# Shaping a Minibinder for Kynurenine Formamidase

How can a small helical protein satisfy a surface that is part hydrocarbon and part polar? This site on kynurenine formamidase from Actinomycetes mixes prolines, leucines and aromatic rings with charged residues and histidines. Covering hydrocarbon is generally favorable, but a polar group stripped of water needs a new partner.

Target sequence: MELIDLTRTLDPADRERLPEQLRPLAPVIAPAVAYAHPTGEGRVQFAAAMHCSVEDLPDGEGWGAELLTDFNSHLGTHVDAPLHYGSTCEGRPARTITDIALDELWCEALVLDLRDRCEPDAPITVEALESALADNGAPVPADGAVLLRTGQERYGLSDPEFFRYPGMSRESTLLLADLGAKVLGTDAAGWDLSFSVMARKFRASGDNSVLWDGHRAGREREVFIVQQLTNLAALPPSGFRVAFFPIKIARASAAPARVVAFV

Starting binder, 86 residues: SVLLRMFKSALELIYKKTDNDDVKDIVDDTFEEIDSNPNLTQEEIYQMILDAYNQITKAQKEKGEDEDDEIIEILQNILLKGNAVF

The two are predicted to dock like this:
Amino acid sequence: MELIDLTRTLDPADRERLPEQLRPLAPVIAPAVAYAHPTGEGRVQFAAAMHCSVEDLPDGEGWGAELLTDFNSHLGTHVDAPLHYGSTCEGRPARTITDIALDELWCEALVLDLRDRCEPDAPITVEALESALADNGAPVPADGAVLLRTGQERYGLSDPEFFRYPGMSRESTLLLADLGAKVLGTDAAGWDLSFSVMARKFRASGDNSVLWDGHRAGREREVFIVQQLTNLAALPPSGFRVAFFPIKIARASAAPARVVAFV
Amino acid sequence: SVLLRMFKSALELIYKKTDNDDVKDIVDDTFEEIDSNPNLTQEEIYQMILDAYNQITKAQKEKGEDEDDEIIEILQNILLKGNAVF
């Protein structure tokens, strides 16, 4: 059994690497981190707490510690609870991230290779998904995970293409849910088409059914959506399990997770 | 607030990128309004963003500049993506 890490690194340096016109968004896209190293600020802090000099400390060292700011529930690789999509799910109050049992986030999975079946800023169609399912050949595991390999894992926050991802619709989301999937993952920055594309479509047609309809499908059929996965290229097509364990933040609508495949 | 920090950062970027003195004045006036109102609510900040957007668009139009200008896109990103943590 091998562990494969499917989690993007949260790197505060990405705040400086964002495309110029997107740098004002840094506080919601990347974390800020204040580092206290054992040989630096951490020993100053520890000596102050003990009312002693840094030379009094064993080996002259203190703690390593970091203060995380600009840290939100949807940062990096993260798990959405139904509350993220709305106040109700299947006619009942929507669950929060702390309401989801661990055995709902530890399941069999398959990977759909969509790299040749999707385009930047364009919908992932039902036809593309059906084609990728046929090529995979394995059935969707009951209460399992379907991971979408769109190719977006190749891009980091410094690449404008990170923000030009293909998106799922209500119909493509429900296709997977109707096949029995409970965890729906993507290597893309978002599940739906970007808000810029969505807003343009809405202004052109006046049709509000395009507004976030991929996520909102999760109100009709309860699913947990996982975005910003990486390293999907390392996975077999099927026959492995994945843990999607989020940080346990009381009553939150989502949380970052260390996502790990067991192959 | 996070929204206010994003707005200030956008204004600084606009100031650096624009050659339009009227746009620079709008940015300066907006900073003065922010500084004189230390307890802005989220709703007030969104309104200030919309006001800045409209004023800059108007100033660019009066000078014959393209409204699809990179400058106006910076504010559009805040309005469209500022809550896009999903």

Every structure and every effect on binding described here comes from computation, not experiment. Each round mutates the baseline, meaning the best design so far.

## Round 1: G82M

Relative to the baseline, G82M leaves the predicted association about the same. In the binder's terminal loop, Gly82 only grazes target Leu25 and Val28, and methionine merely brushes Leu25. Binder Asn83 replaces Ala84 against target Phe195, while Ile78 and Lys81 on the binder lose packing. The mutation is dropped.

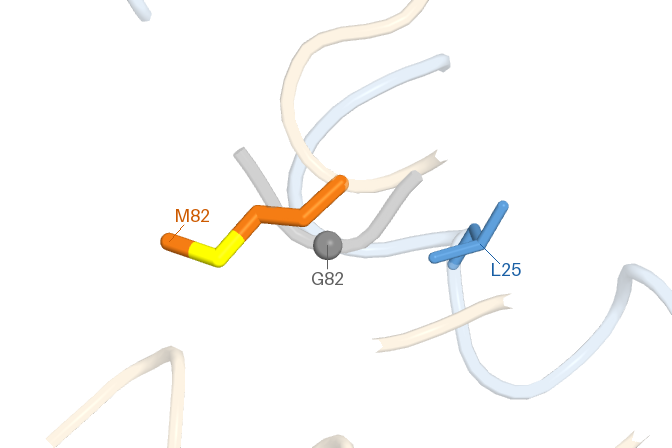
G82M beside target Leu25, with the old side chain gray, the new one orange and the target residue blue. Throughout, dashed lines are the polar contacts of just the one model drawn; some don't hold up in repeat predictions, and the text doesn't count them.

## Round 2: M6Q/D51S/F86W

In predicted binding, M6Q/D51S/F86W is a step backward. Met6, on binder helix 1, covers target Pro24, Leu25, Pro27 and Val28; polar glutamine keeps only the prolines. Binder Phe86 rests against target His84, whereas tryptophan only skims that region, and binder Val85 loses target Val28. Binder position 51 makes no steady contact. Lost packing at either end could be responsible, and the baseline stays.

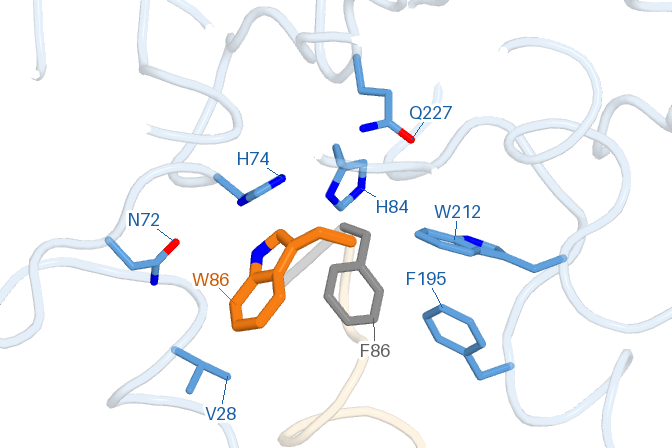
F86W among target residues including Val28, His74, His84 and Phe195.

## Round 3: S9F/E73L/N77S

With S9F/E73L/N77S, modelled binding appears greatly diminished. In the baseline, binder Ser9 lies against target Pro24, binder Glu73 grazes target Gln21, and binder Asn77 touches target Leu22 while hydrogen-bonding to the Gln21 backbone. The variant cannot be placed reliably, so crowding by phenylalanine and serine's shorter reach are only possible causes. None is kept.

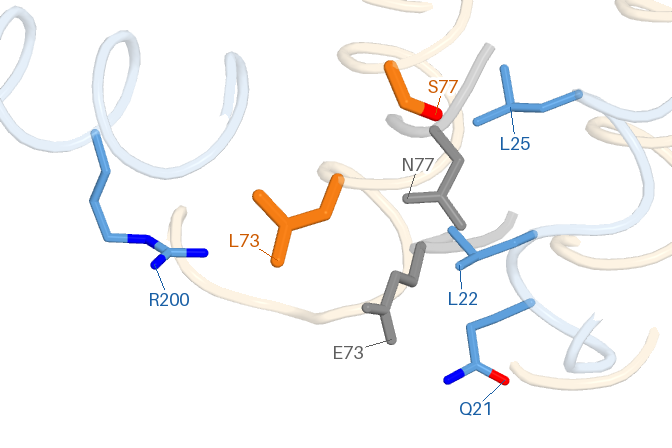
N77S and E73L with target Gln21, Leu22, Leu25 and Arg200.

## Round 4: R5E/L13F/F86Y

Given R5E/L13F/F86Y, affinity is expected to fall sharply. Binder Arg5, though near target Arg15, forms a salt bridge with target Asp70, which glutamate could repel. The other mutations enlarge binder Leu13, against target Glu20 and Pro24, and add a hydroxyl to binder Phe86. No dependable structure separates these effects, and the baseline stands.

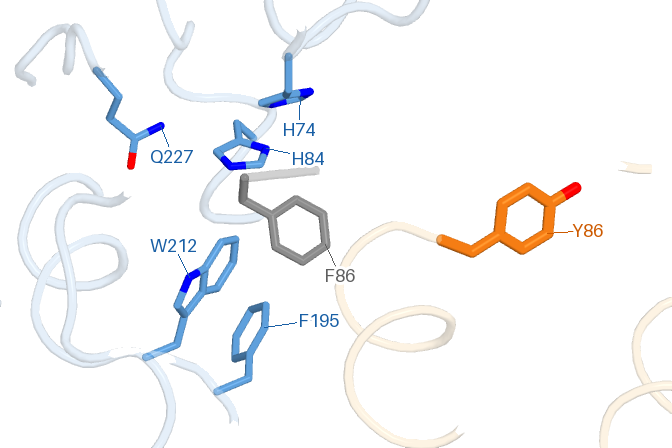
F86Y, laid onto the earlier design's pose, near target His74, His84 and Phe195.

## Round 5: V2A/R5Q/I74Y

The binder is altered by V2A/R5Q/I74Y, and its predicted grip loosens. Binder Val2 lightly touches target Pro27, Val28 and Asp70, as binder Ile74 does target Gln21 and Pro24. Neutral glutamine cannot preserve the Asp70 salt bridge, and tyrosine may be too bulky, but the new arrangement is uncertain. The set is discarded.

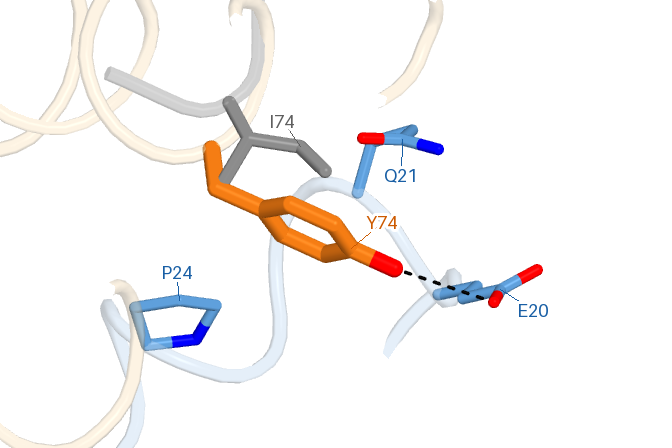
I74Y with target Glu20, Gln21 and Pro24.

## Round 6: R5V/L13E/N77D

Relative to the baseline, R5V/L13E/N77D greatly weakens the computed association. Valine removes the partner of target Asp70, glutamate brings like charge toward target Glu20, and aspartate cannot donate a hydrogen bond to the target's Gln21 backbone. Without a trustworthy model, these remain suspected causes. The baseline holds.

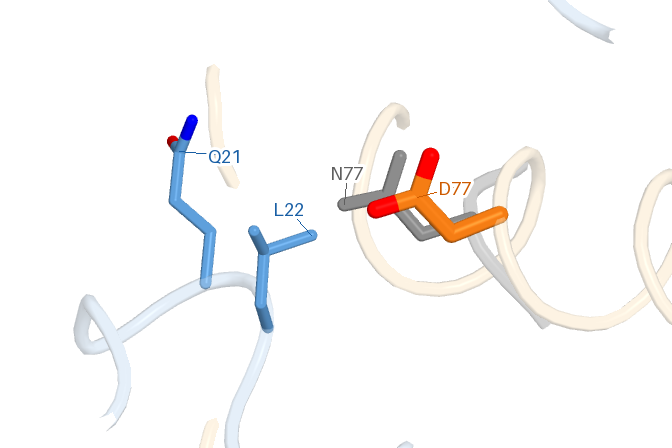
N77D, overlaid on the earlier design's pose, beside target Gln21 and Leu22.

## Round 7: M6F

In predicted binding, M6F is a large step backward and is dropped. Flexible binder Met6 fits across the target's nonpolar patch from Pro24 to Val28, whereas the phenylalanine variant finds no convincing placement. Both residues are hydrophobic, which suggests that shape matters here too.

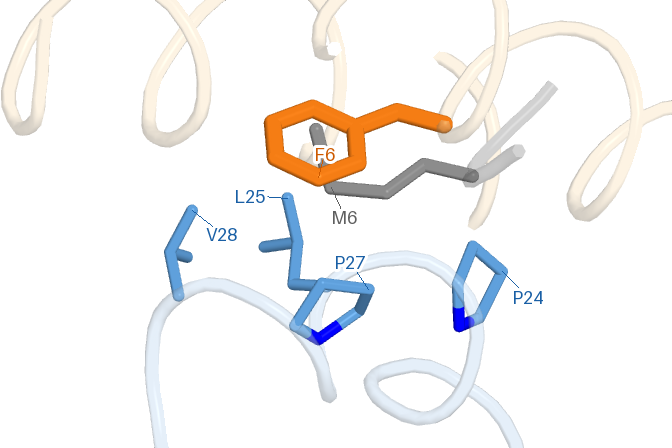
M6F with target Pro24, Leu25, Pro27 and Val28.

## Round 8: A10F

With A10F, modelled binding appears diminished. Binder position 10 still meets target Pro24, and new packing appears elsewhere against target Gln21, Phe195 and Ser196. However, binder Lys17 loses its salt bridge to target Glu20, and binder Asn77 loses target Gln21 and Leu22. The larger ring probably shifts the helices, so alanine stays.

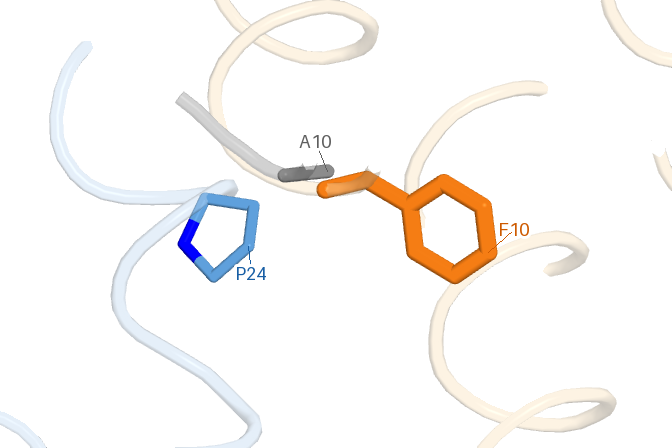
A10F beside target Pro24.

## Round 9: A10V/I74V/F86L

Given A10V/I74V/F86L, affinity is expected to decrease. The binder gains a branched side chain against target Pro24, shortens its marginal residue 74, and loses the aromatic ring against target His84. Crowding at position 10 would agree with round 8, but the mutations are not separated and the geometry is unresolved. None is retained.

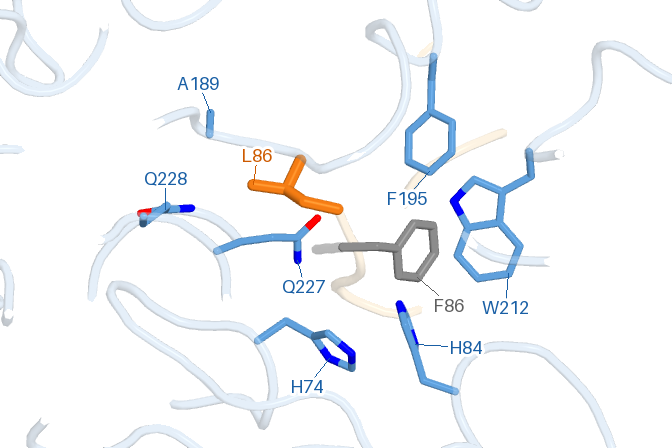
F86L among target residues including His74, His84, Phe195 and Trp212.

## Round 10: I78Y

The binder receives I78Y, and its computed grip loosens. Ile78, on binder helix 4, sits against target Pro24. A long phenolic side chain may not fit where helix 1 also converges, though no reliable complex shows this. Isoleucine remains.

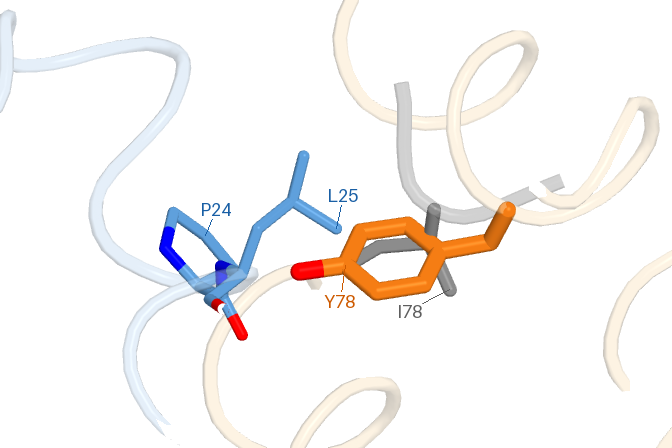
I78Y with target Pro24 and Leu25.

## Round 11: K81Y

Relative to the baseline, K81Y greatly strengthens the predicted association and is carried forward. Lys81, on binder helix 4, touches target Leu25 and hydrogen-bonds to target Ser196. Tyrosine does likewise, but also reaches target Phe195 and bonds to the Ser196 backbone. A neutral ring with a polar tip plausibly suits these hydrophobic neighbors better than a charge does.

Nearby, binder Leu80 meets target Phe195, while binder Ala84 leaves it for target Val28 and a hydrogen bond to target His74. Binder Ile78 and Val85 lose packing against target Pro24 and Val28, respectively.

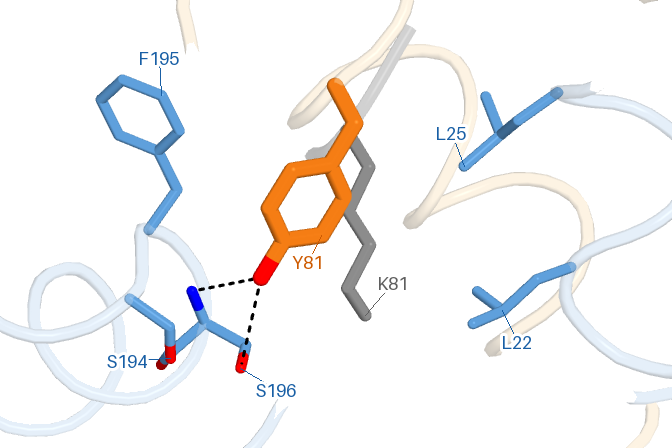
K81Y with target Leu22, Leu25, Ser194, Phe195 and Ser196.

## Round 12: M6Q

In predicted binding, M6Q is a step backward from the new baseline. As in round 2, binder Gln6 keeps the target prolines but loses Leu25 and Val28. Now isolated, the mutation suggests that this nonpolar coverage matters, even though binder Ile78 regains target Pro24. Methionine stays.

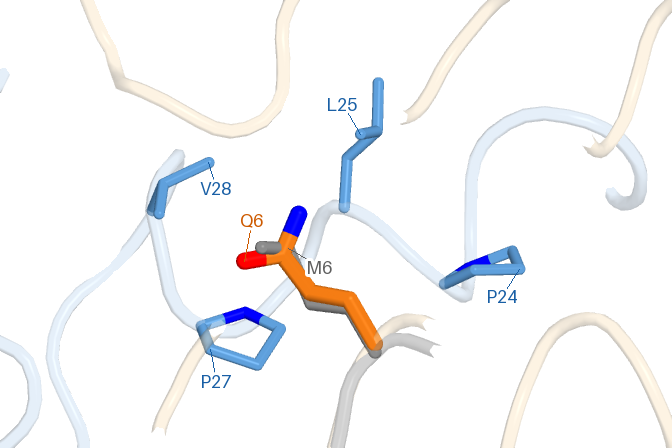
M6Q with target Pro24, Leu25, Pro27 and Val28.

## Round 13: M6R/E70Q/I78L

With M6R/E70Q/I78L, modelled binding appears greatly diminished. Binder Glu70, which contacts target Gln21, is neutralized, and binder Ile78, grazing target Pro24 and Leu25, is reshaped. Arginine's charge on the target's nonpolar patch is the likeliest cause, but no credible structure confirms it. The baseline is unchanged.

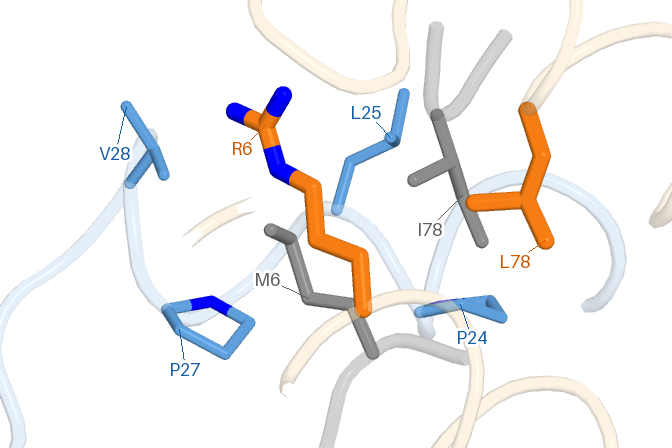
M6R and I78L with target Pro24, Leu25, Pro27 and Val28.

## Round 14: R5L/S9G/N77S

Given R5L/S9G/N77S, affinity is expected to drop steeply. Leucine cannot pair with target Asp70, glycine may destabilize the binder helix beside target Pro24, and serine may fall short of target Leu22. These are inferences, since the variant's placement is unclear. All are discarded.

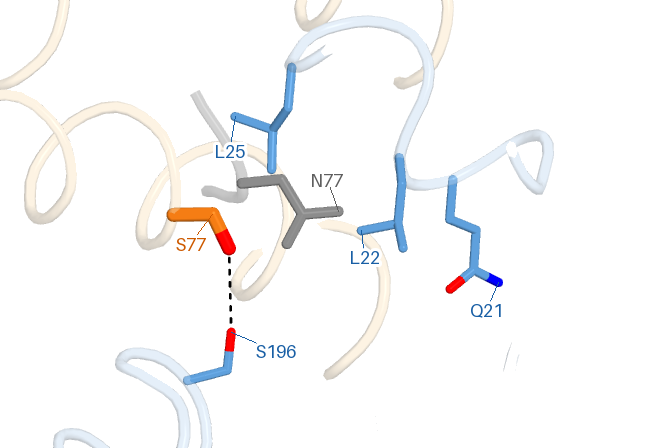
N77S with target Gln21, Leu22, Leu25 and Ser196.

## Round 15: N77L

The binder is altered by N77L, and its predicted grip loosens. Leucine keeps target Leu22 and adds target Gln21, and binder Tyr81 gains a bond to the target's Phe195 backbone. Yet the backbones of binder Ala84 and Phe86 lose hydrogen bonds to target His74 and His78, respectively, which may outweigh those gains. Asparagine stays.

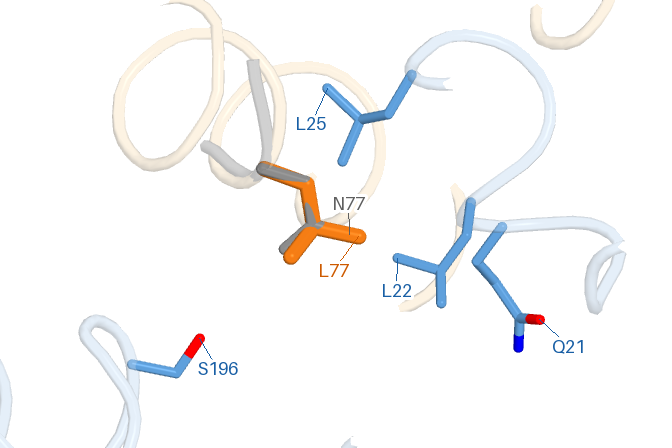
N77L with target Gln21, Leu22, Leu25 and Ser196.

## Round 16: S9A/Y81N/V85A

Relative to the baseline, S9A/Y81N/V85A leaves the computed association about the same and is not adopted. Binder Ala9 still meets target Pro24. Binder Asn81 keeps target Leu25 but loses Phe195 and Ser196, and binder Ala85 only brushes target Phe195, where valine packs. The contacts do not explain this tolerance. Perhaps removing lysine accounts for part of round 11, or the alanines compensate.

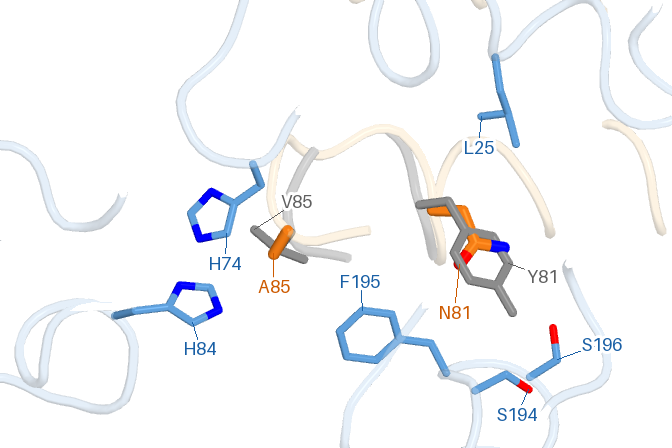
Y81N and V85A near target Leu25, His74, His84, Phe195 and Ser196.

## Round 17: D68N/V85A/F86W

In predicted binding, D68N/V85A/F86W is an improvement and becomes the baseline. Binder position 85 trades packing against target Phe195 for a backbone hydrogen bond to target His84. Binder Trp86 lies against target Val28 and His74 and bonds to the His74 backbone; its own backbone keeps target Gln227 and exchanges His78 for His84. Binder Lys16 gains a salt bridge to target Glu20, binder Asn77 loses target Leu22, and binder position 68 has no steady contact.

Tryptophan only skims the target in round 2, so the smaller neighbor or binder Tyr81 may help it settle. No single mutation can be credited.

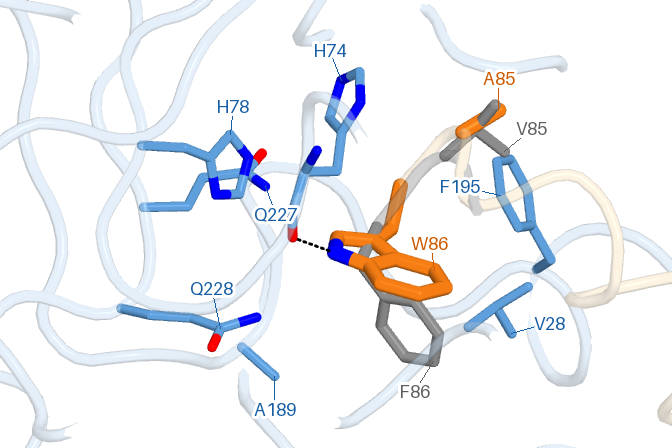
F86W and V85A near target Val28, His74, His78, Phe195 and Gln227.

## What this target wants

The best design carries D68N/K81Y/V85A/F86W and is predicted to bind far better than the start.

Final sequence: SVLLRMFKSALELIYKKTDNDDVKDIVDDTFEEIDSNPNLTQEEIYQMILDAYNQITKAQKEKGEDENDEIIEILQNILLYGNAAW

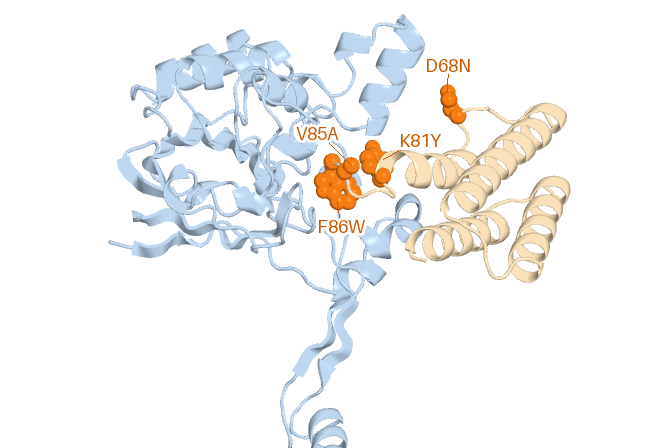
The final complex, target pale blue and binder pale orange, with the D68N/K81Y/V85A/F86W side chains as orange spheres.

On binder helix 1, the predictions favor flexible, nonpolar Met6 across target Pro24, Leu25, Pro27 and Val28, with small residues at binder positions 9 and 10 and Leu13 alongside. Complementary charges flank this patch: binder Arg5 pairs with target Asp70, and binder Lys16 and Lys17 with target Glu20.

Toward the binder's other end, they favor Tyr81 against target Leu25, Phe195 and Ser196, although asparagine is tolerated in one combination. Binder Ala85 and Trp86, favored as part of a set, combine aromatic packing with backbone hydrogen bonds.

Single mutations argue against phenylalanine or glutamine at binder position 6, large rings at 10 and 78, and leucine at 77. Removing the charge of binder Arg5 also looks unfavorable, though that prediction rests only on combined mutations.